Reshaping a nanobody against a BolA-like protein

The starting design is a 126-residue nanobody that lays its long CDR3 loop along a strand of its target, a BolA-like protein from Pezizomycotina.

Target: MEDAIREKITTHLAPRTLQIHNDSHLHAHHSAMRGVTSRETHFRVVISSDAFKGKMQPARHRLVYGLLKDEMAKEGGIHALQLRTMTLEEEDKRREKEEEAEERARTCKD

Starting nanobody: EVQLLESGGGEVQPGGSLRLSCAASGFTFSKHPMSWYRQAPGKQREWVSTISTKGYTLYAESVKGRFTISRDNAKNTLYLQMSSLRAEDTAVYYCAAGFYRVRRGSTTVVTGLYYWGQGTLVTVKP

Co-folded model of the target and the binder:
């Protein structure tokens, strides 16, 4: 399933950054010591692409859900899909804020 | 080595049309999404349009209905048909090829690497 998400997003949206998180593995790994049974995997997907320029978040999400419609409808496919969508400008602004916070943390240690 | 060579720029009157071409070499053209970007003097580079490997097209709102992106995989060539040109369309237009790196782990990360052409100037006279 992860490879299908990767292929469709890269082919149709030409992202600069695409992150695919399979949260069931991370959660199941931490929960395995407590007797948690296997459950359906779900995905958090972060996408930066200028294909989102000029679109509000609901329209961006509809675009992505449309690309993955078959994967979401398929039995044993995507059960839960959380999206974070950004333009390249929005991604750059987030990176600038992160760099500024790291710089302040370094100067505060001294 | 990846090479992208834009052509077809020039001067045009408002309302006129131009067709830009981008000749690609050094990679398997059909396996890569292709884009047009533009940069006006003193402004940041602006995305114009993208065409996927399967022919899906996307456009910036400022150019929808006026510009058409297309590709010919047999000729390794990307096109931009521009019509109803306006003064604000004046810019250097760049062809861009998208390459992807995949890093697998607990989270799969895909990073786009972009190669750029030298650009072709489009001037729409006021």
């Amino acid at each position: 399933m992860e490879d299908a998400i990767r292929e469709k997003i890269t082919t149709h949206l030409a992202p600069r950054t695409l992150q695919i998180h399979n949260d069931s593995h991370l959660h199941a790994h931490h929960s395995a010591m407590r007797g948690v049974t296997s459950r359906e995997t779900h995905f958090r997907v972060v996408i930066s692409s200028d294909a989102f320029k000029g679109k509000m978040q609901p329209a961006r999400h509809r675009l992505v859900y449309g690309l993955l419609k078959d994967e979401m409808a398929k039995e044993g496919g995507i059960h839960a899909l959380q999206l974070r969508t950004m333009t390249l400008e929005e991604e750059d602004k987030r990176r600038e804020k992160e760099e500024e916070a790291e710089e302040r943390a370094r100067t505060c240690k001294d | 080595e990846v090479q992208l060579l834009e052509s077809g720029g020039g001067e045009v009157q408002p309302g006129g049309s131009l067709r830009l071409s981008c000749a690609a070499s050094g990679f398997t053209f059909s396996k890569h999404p292709m884009s047009w970007y533009r940069q006006a003097p003193g402004k940041q580079r602006e995305w114009v349009s993208t065409i996927s490997t399967k022919g899906y097209t996307l456009y910036a709102e400022s150019v929808k209905g006026r510009f058409t992106i297309s590709r010919d995989n047999a000729k390794n060539t990307l096109y931009l048909q521009m019509s109803s040109l306006r003064a604000e369309d004046t810019a250097v237009y760049y062809c861009a090829a998208g390459f992807y790196r995949v890093r697998r782990g607990s989270t799969t990360v895909v990073t786009g690497l972009y190669y750029w052409g030298q650009g072709t100037l489009v001037t729409v006279k006021p």

Residues are numbered sequentially along each chain, without an antibody scheme. All structures here are modelled and all binding effects are predicted from them, with nothing measured.

The nanobody's Thr108, Val110 and Gly112 pair backbone to backbone with target Ile20, Leu18 and Arg16. Its CDR1 and CDR2 rest on target Ala14 and Thr11, while its framework meets target Asp50, Ala51 and Lys53. Every replacement is in the nanobody, and each mutant is compared with the baseline, the best design so far.

Problem: Does Lys54→Asp/Val109→Glu/Gly112→Tyr at least match the baseline?

Solution: No, it is predicted to fall short. In the baseline, Lys54 rests on target Thr11 and Val109 on target Gln19. The mutant has no reliable pose, though a bulky ring at 112 might crowd the strand pairing.

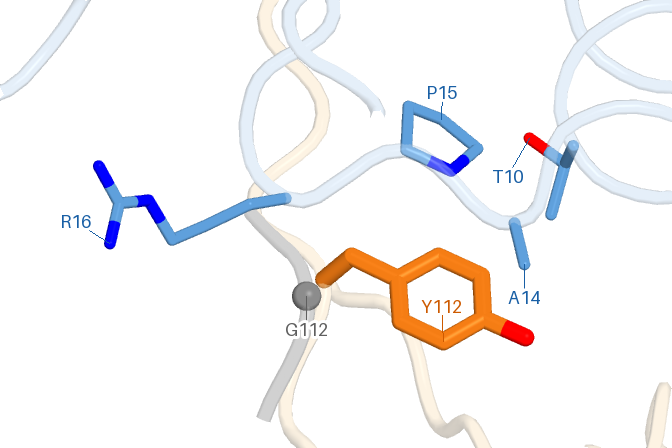
Gly112→Tyr near target Ala14, Pro15 and Arg16, with the old residue gray, the new orange and the target blue. Only one of the repeated predictions is pictured each time, with dashes for its possible hydrogen bonds; the description keeps to bonds found in a majority of the models.

Problem: Is Tyr100→Leu/Val102→Asp a weaker or stronger partner?

Solution: Weaker, the prediction suggests. Tyr100 normally covers target Ala14 and Pro15, and Val102 leans on target Arg6. Aspartate could attract that arginine, but no convincing arrangement emerges.

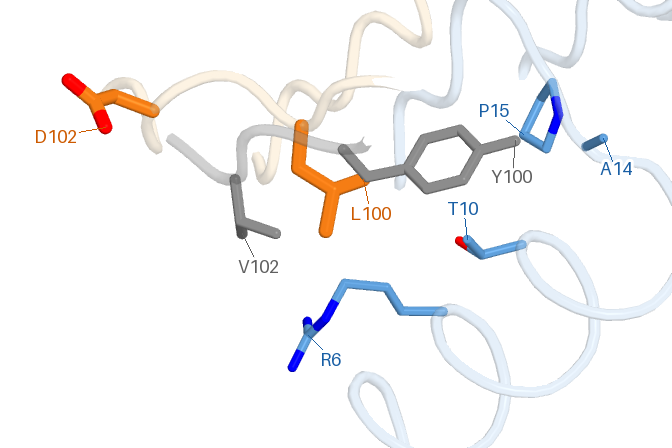
Tyr100→Leu/Val102→Asp with target Arg6, Thr10, Ala14 and Pro15.

Problem: What is expected of Thr108→Gly?

Solution: Predicted binding is impaired, and the pose becomes uncertain. Glycine lacks the hydroxyl that hydrogen-bonds to target Glu2, and its flexibility may loosen the pairing with target Ile20.

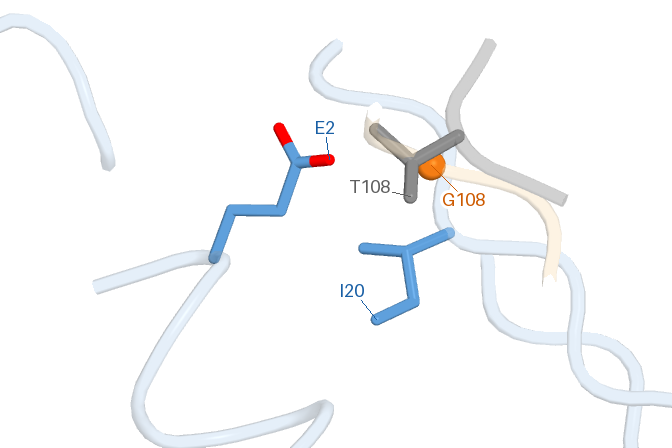
Thr108→Gly with target Glu2 and Ile20.

Problem: Which way does binding move with Thr50→Glu/Val102→Gln/Thr108→Gln?

Solution: Downward, as computed. Longer polar side chains replace compact ones beside target Ala14, Arg6 and Glu2. They may fit poorly, but their contacts are unresolved.

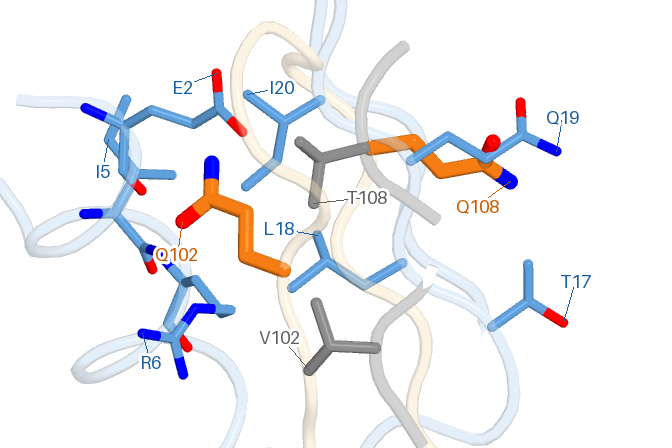
Val102→Gln/Thr108→Gln overlaid on the earlier pose, near target Glu2, Arg6 and Ile20.

Problem: Is Val110→Asn/Thr111→Asn/Tyr114→Met tighter, looser or the same?

Solution: Looser in the model, with no dependable pose. Asparagine may be too polar for Val110's place against target Arg6 and Leu18, and methionine lacks the hydroxyl of Tyr114, which bonds to the target backbone at Ala14 and Pro15. Thr111 only grazes target Arg16.

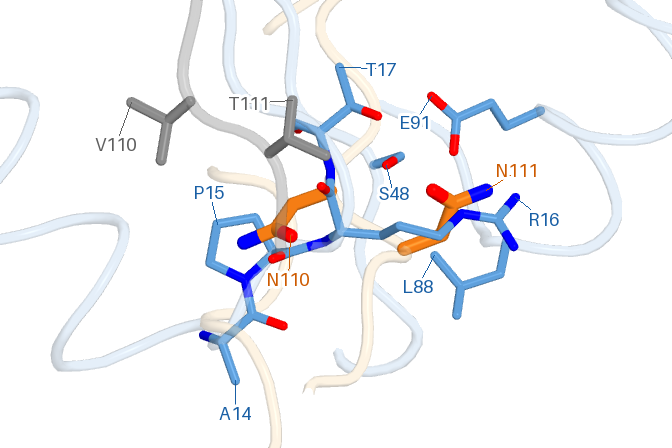
Val110→Asn/Thr111→Asn overlaid on the earlier pose, near target Pro15, Arg16 and Thr17.

Problem: Is Ser52→Lys/Tyr100→Phe at least as good as the baseline?

Solution: No, its predicted binding falls short. A long cation replaces a serine that brushes target Thr11, and the ring over target Ala14 and Pro15 loses its hydroxyl. The pose is unsettled, and either replacement could be responsible.

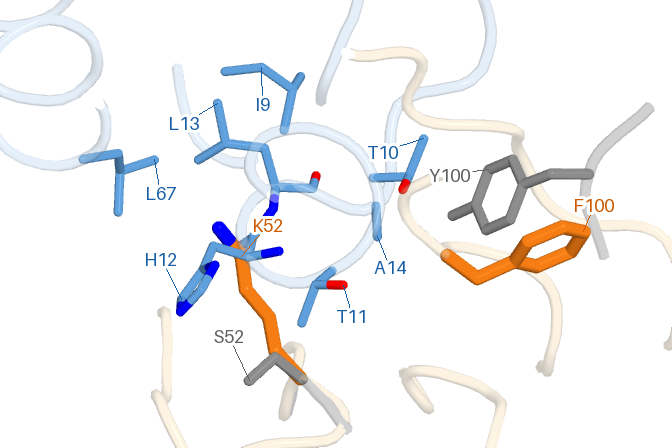
Ser52→Lys/Tyr100→Phe overlaid on the earlier pose, near target Thr10, Thr11, His12 and Ala14.

Problem: Does Thr53→Ile/Lys54→Asp/Thr108→Ser make a weaker or stronger partner?

Solution: Stronger, by prediction, and it becomes the baseline. Ile53 settles against target Thr11, which threonine only skimmed, and Asp54 hydrogen-bonds to target His12. Ser108 keeps the bonds to target Glu2 and Ile20 and adds one to Arg6.

Elsewhere, nanobody Pro33, Tyr37 and Ser52 gain contacts with target Thr11, Asp50 and His12, respectively. A closer fit on the helical surface may explain the gain, which belongs to the three replacements jointly.

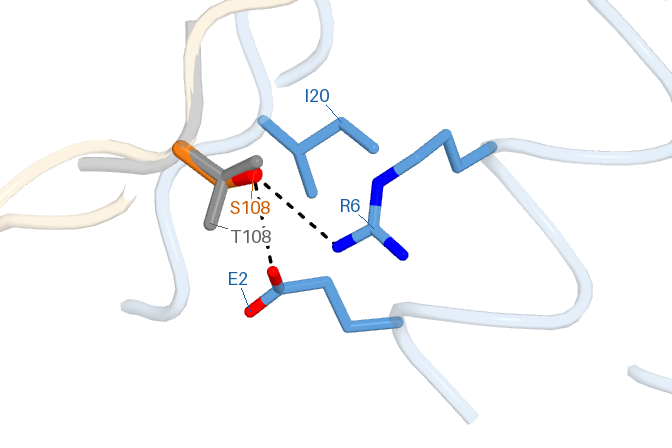
Thr108→Ser with target Glu2, Arg6 and Ile20.

Problem: How should Leu58→His/Tyr100→Leu/Ser108→Thr fare against this baseline?

Solution: Binding is expected to be greatly impaired, with no trustworthy pose. Leu58 hardly reaches target Ala51, while Tyr100 lies on target Thr10. Losing that ring is a plausible cause, although the mutant also undoes the serine at 108.

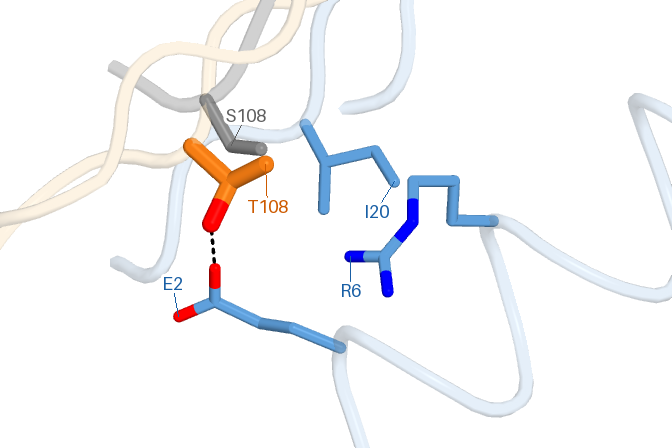
Ser108→Thr with target Glu2, Arg6 and Ile20.

Problem: Where does Ser52→His/Ile53→Asn/Ser108→Leu take binding?

Solution: Sharply downward in the prediction. The new contacts are unknown, but leucine cannot supply serine's hydrogen bonds to target Glu2 and Arg6, and the CDR2 replacements may disturb packing on target His12 and Thr11.

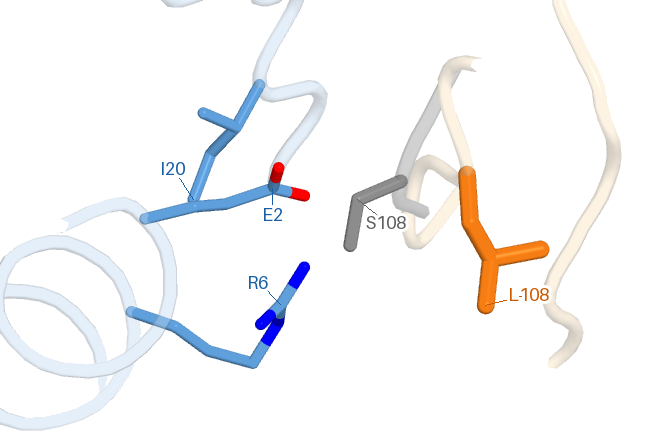
Ser108→Leu with target Glu2, Arg6 and Ile20.

Problem: What is the verdict on Arg104→Leu/Thr107→Asn/Ser108→Gly?

Solution: Much looser, as modelled, and without a clear pose. The mutant removes Arg104's salt bridge to target Asp3 and the hydroxyl at 108, and it alters Thr107, which hydrogen-bonds to target His21. These polar losses may add up.

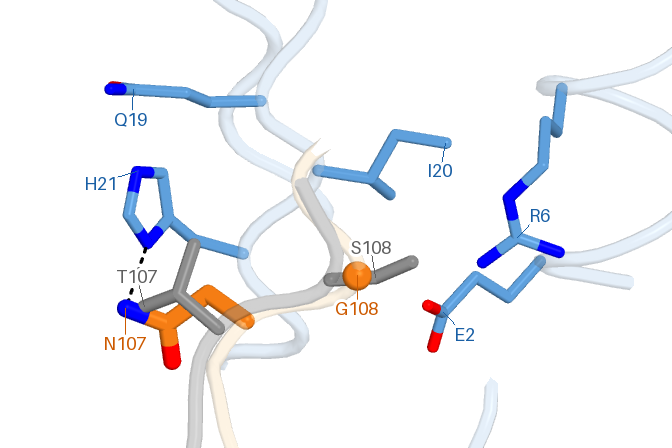
Thr107→Asn/Ser108→Gly with target Glu2, Arg6, Ile20 and His21.

Problem: Does Tyr56→Ala/Gly112→Tyr clear the bar set by the baseline?

Solution: No, it is predicted to fall far short, and cannot be placed reliably. Alanine removes the ring lying against target His12, while tyrosine again adds bulk where the backbone pairs with target Arg16.

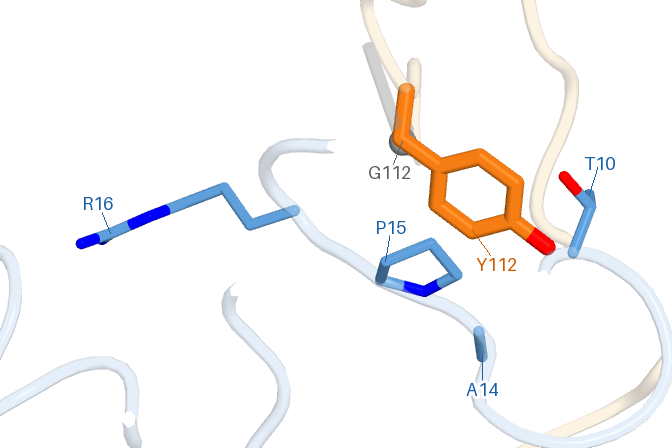
Gly112→Tyr with target Thr10, Ala14, Pro15 and Arg16.

Problem: Is Ile53→Met/Tyr56→Lys/Ser108→Ile weaker or stronger?

Solution: Weaker, it appears from the model. Met53 and Lys56 lose their predecessors' hold on target Thr11 and His12, and the contacts recently gained by nanobody Pro33, Tyr37 and Ser52 disappear. Ile108 still pairs with target Ile20 and touches Glu2, but its side chain makes no hydrogen bonds.

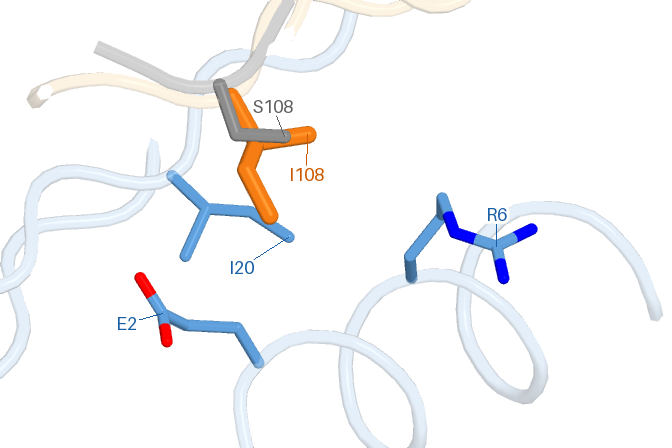
Ser108→Ile with target Glu2, Arg6 and Ile20.

Problem: What is the outlook for Pro33→Ser/Ser52→His/Ser108→Trp?

Solution: Predicted binding is severely impaired. In the baseline, Pro33 sits on target Thr11 and Ala14, Ser52 on target His12, and Ser108 on target Glu2. No firm pose emerges, perhaps because rings overfill the serine sites.

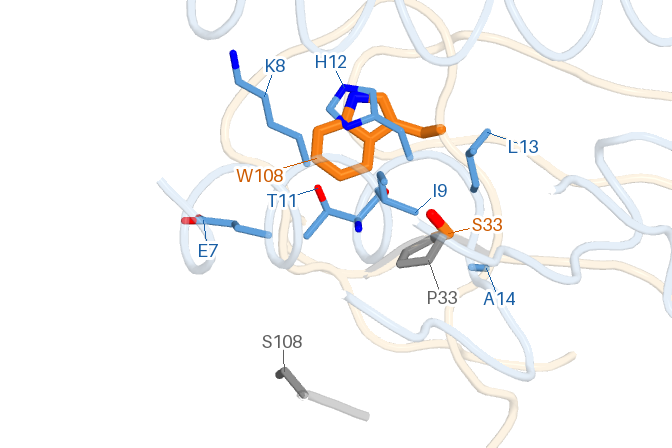
Pro33→Ser/Ser108→Trp overlaid on the earlier pose, near target Thr11, His12 and Ala14.

Problem: Which way does Tyr56→Phe/Val109→Thr move binding?

Solution: Upward, as computed, and both replacements are kept. Phe56 stays on target His12 and also reaches Leu67, a nonpolar neighbor that may suit a ring without a hydroxyl. Thr109 touches target Gln19 more lightly than valine did. Their separate contributions are unknown.

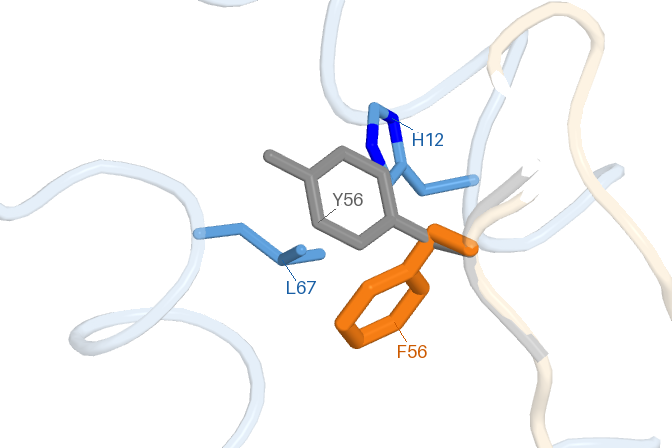
Tyr56→Phe with target His12 and Leu67, the old nanobody overlaid on the new pose.

Problem: Is Val102→Trp/Val110→Tyr tighter, looser or unchanged?

Solution: Far looser, by prediction. Both valines press against target Arg6, and Val110 also meets target Leu18. Two large rings may not fit there, though there is no credible pose to confirm it.

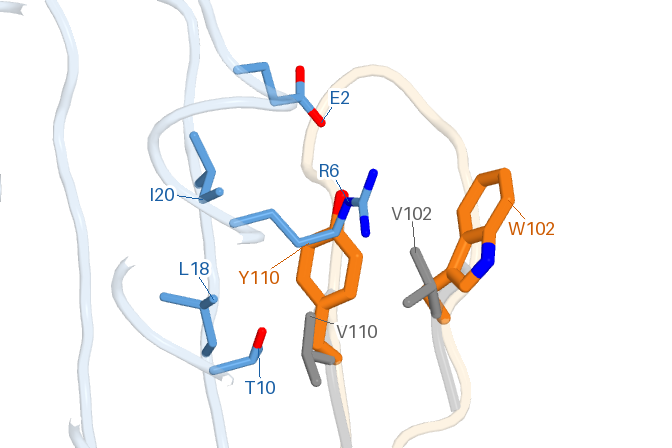
Val102→Trp/Val110→Tyr with target Arg6, Thr10 and Leu18.

Problem: Does Gly98→Met at least equal the baseline?

Solution: Yes, it is predicted to surpass it, and is carried forward. Glycine has no lasting target contact, whereas methionine lies against target Arg16, plausibly filling unused space beside that long side chain.

Nanobody residues 52 to 54 also gain hydrogen bonds to the target backbone at Thr11 and His12. In exchange, its Tyr37, Trp47 and Phe56 lose contacts with target Asp50, Ala51 and Leu67, so the benefit may involve a wider resettling.

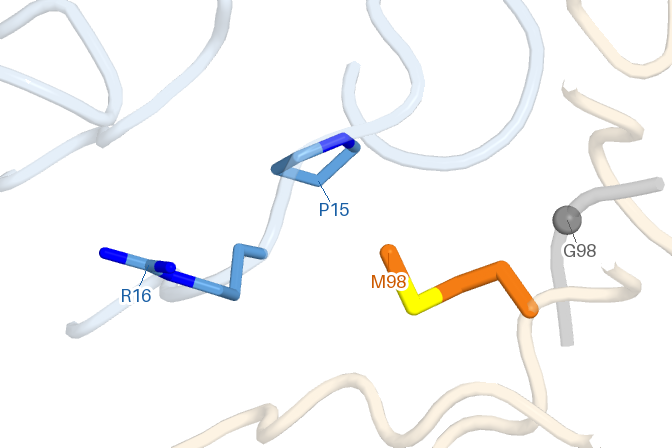
Gly98→Met with target Pro15 and Arg16.

Problem: Is Leu58→Phe/Thr111→Arg a weaker or stronger partner?

Solution: Apparently neither in the prediction, so the baseline stays. Phe58 keeps target Ala51 and trades Asp50 for Leu13. Arg111 comes near the like charge of target Arg95, and nanobody Ser52 loses its bond to the target His12 backbone, all with little net effect.

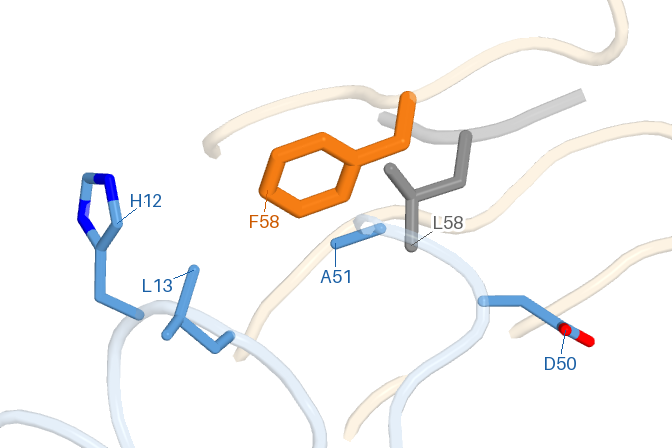
Leu58→Phe with target His12, Leu13, Asp50 and Ala51.

The best design carries Thr53→Ile/Lys54→Asp/Tyr56→Phe/Gly98→Met/Thr108→Ser/Val109→Thr. It is predicted to bind far better than the start, with a confidently modelled interface.

Final nanobody: EVQLLESGGGEVQPGGSLRLSCAASGFTFSKHPMSWYRQAPGKQREWVSTISIDGFTLYAESVKGRFTISRDNAKNTLYLQMSSLRAEDTAVYYCAAMFYRVRRGSTSTVTGLYYWGQGTLVTVKP

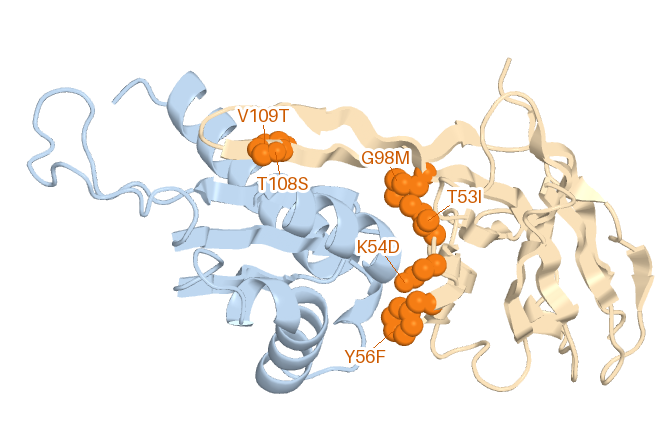
The final complex, with the target pale blue, the nanobody pale orange and side chains that differ from the start as orange spheres.

The predictions favor a binder that pairs its backbone at 108, 110 and 112 with the target strand at Ile20, Leu18 and Arg16. Compact residues suit this area: serine at 108 for target Glu2, valines at 102 and 110 for target Arg6, and glycine at 112. Around them, the best nanobody has Met98 on target Arg16, Tyr100 on target Thr10 and Pro15, Arg104 on target Asp3 and Thr107 on target His21.

They also favor a CDR2 wrapped around target Thr11 and His12, with a small hydroxyl at 52, a branched nonpolar side chain at 53, a hydrogen-bond acceptor at 54 and an aromatic ring at 56. They argue against bulk at binder positions 52, 102, 108, 110 and 112, and against losing Tyr100 or the hydroxyl at 108. Only Thr108→Gly and Gly98→Met are tested alone, so the other preferences are inferred from combined replacements.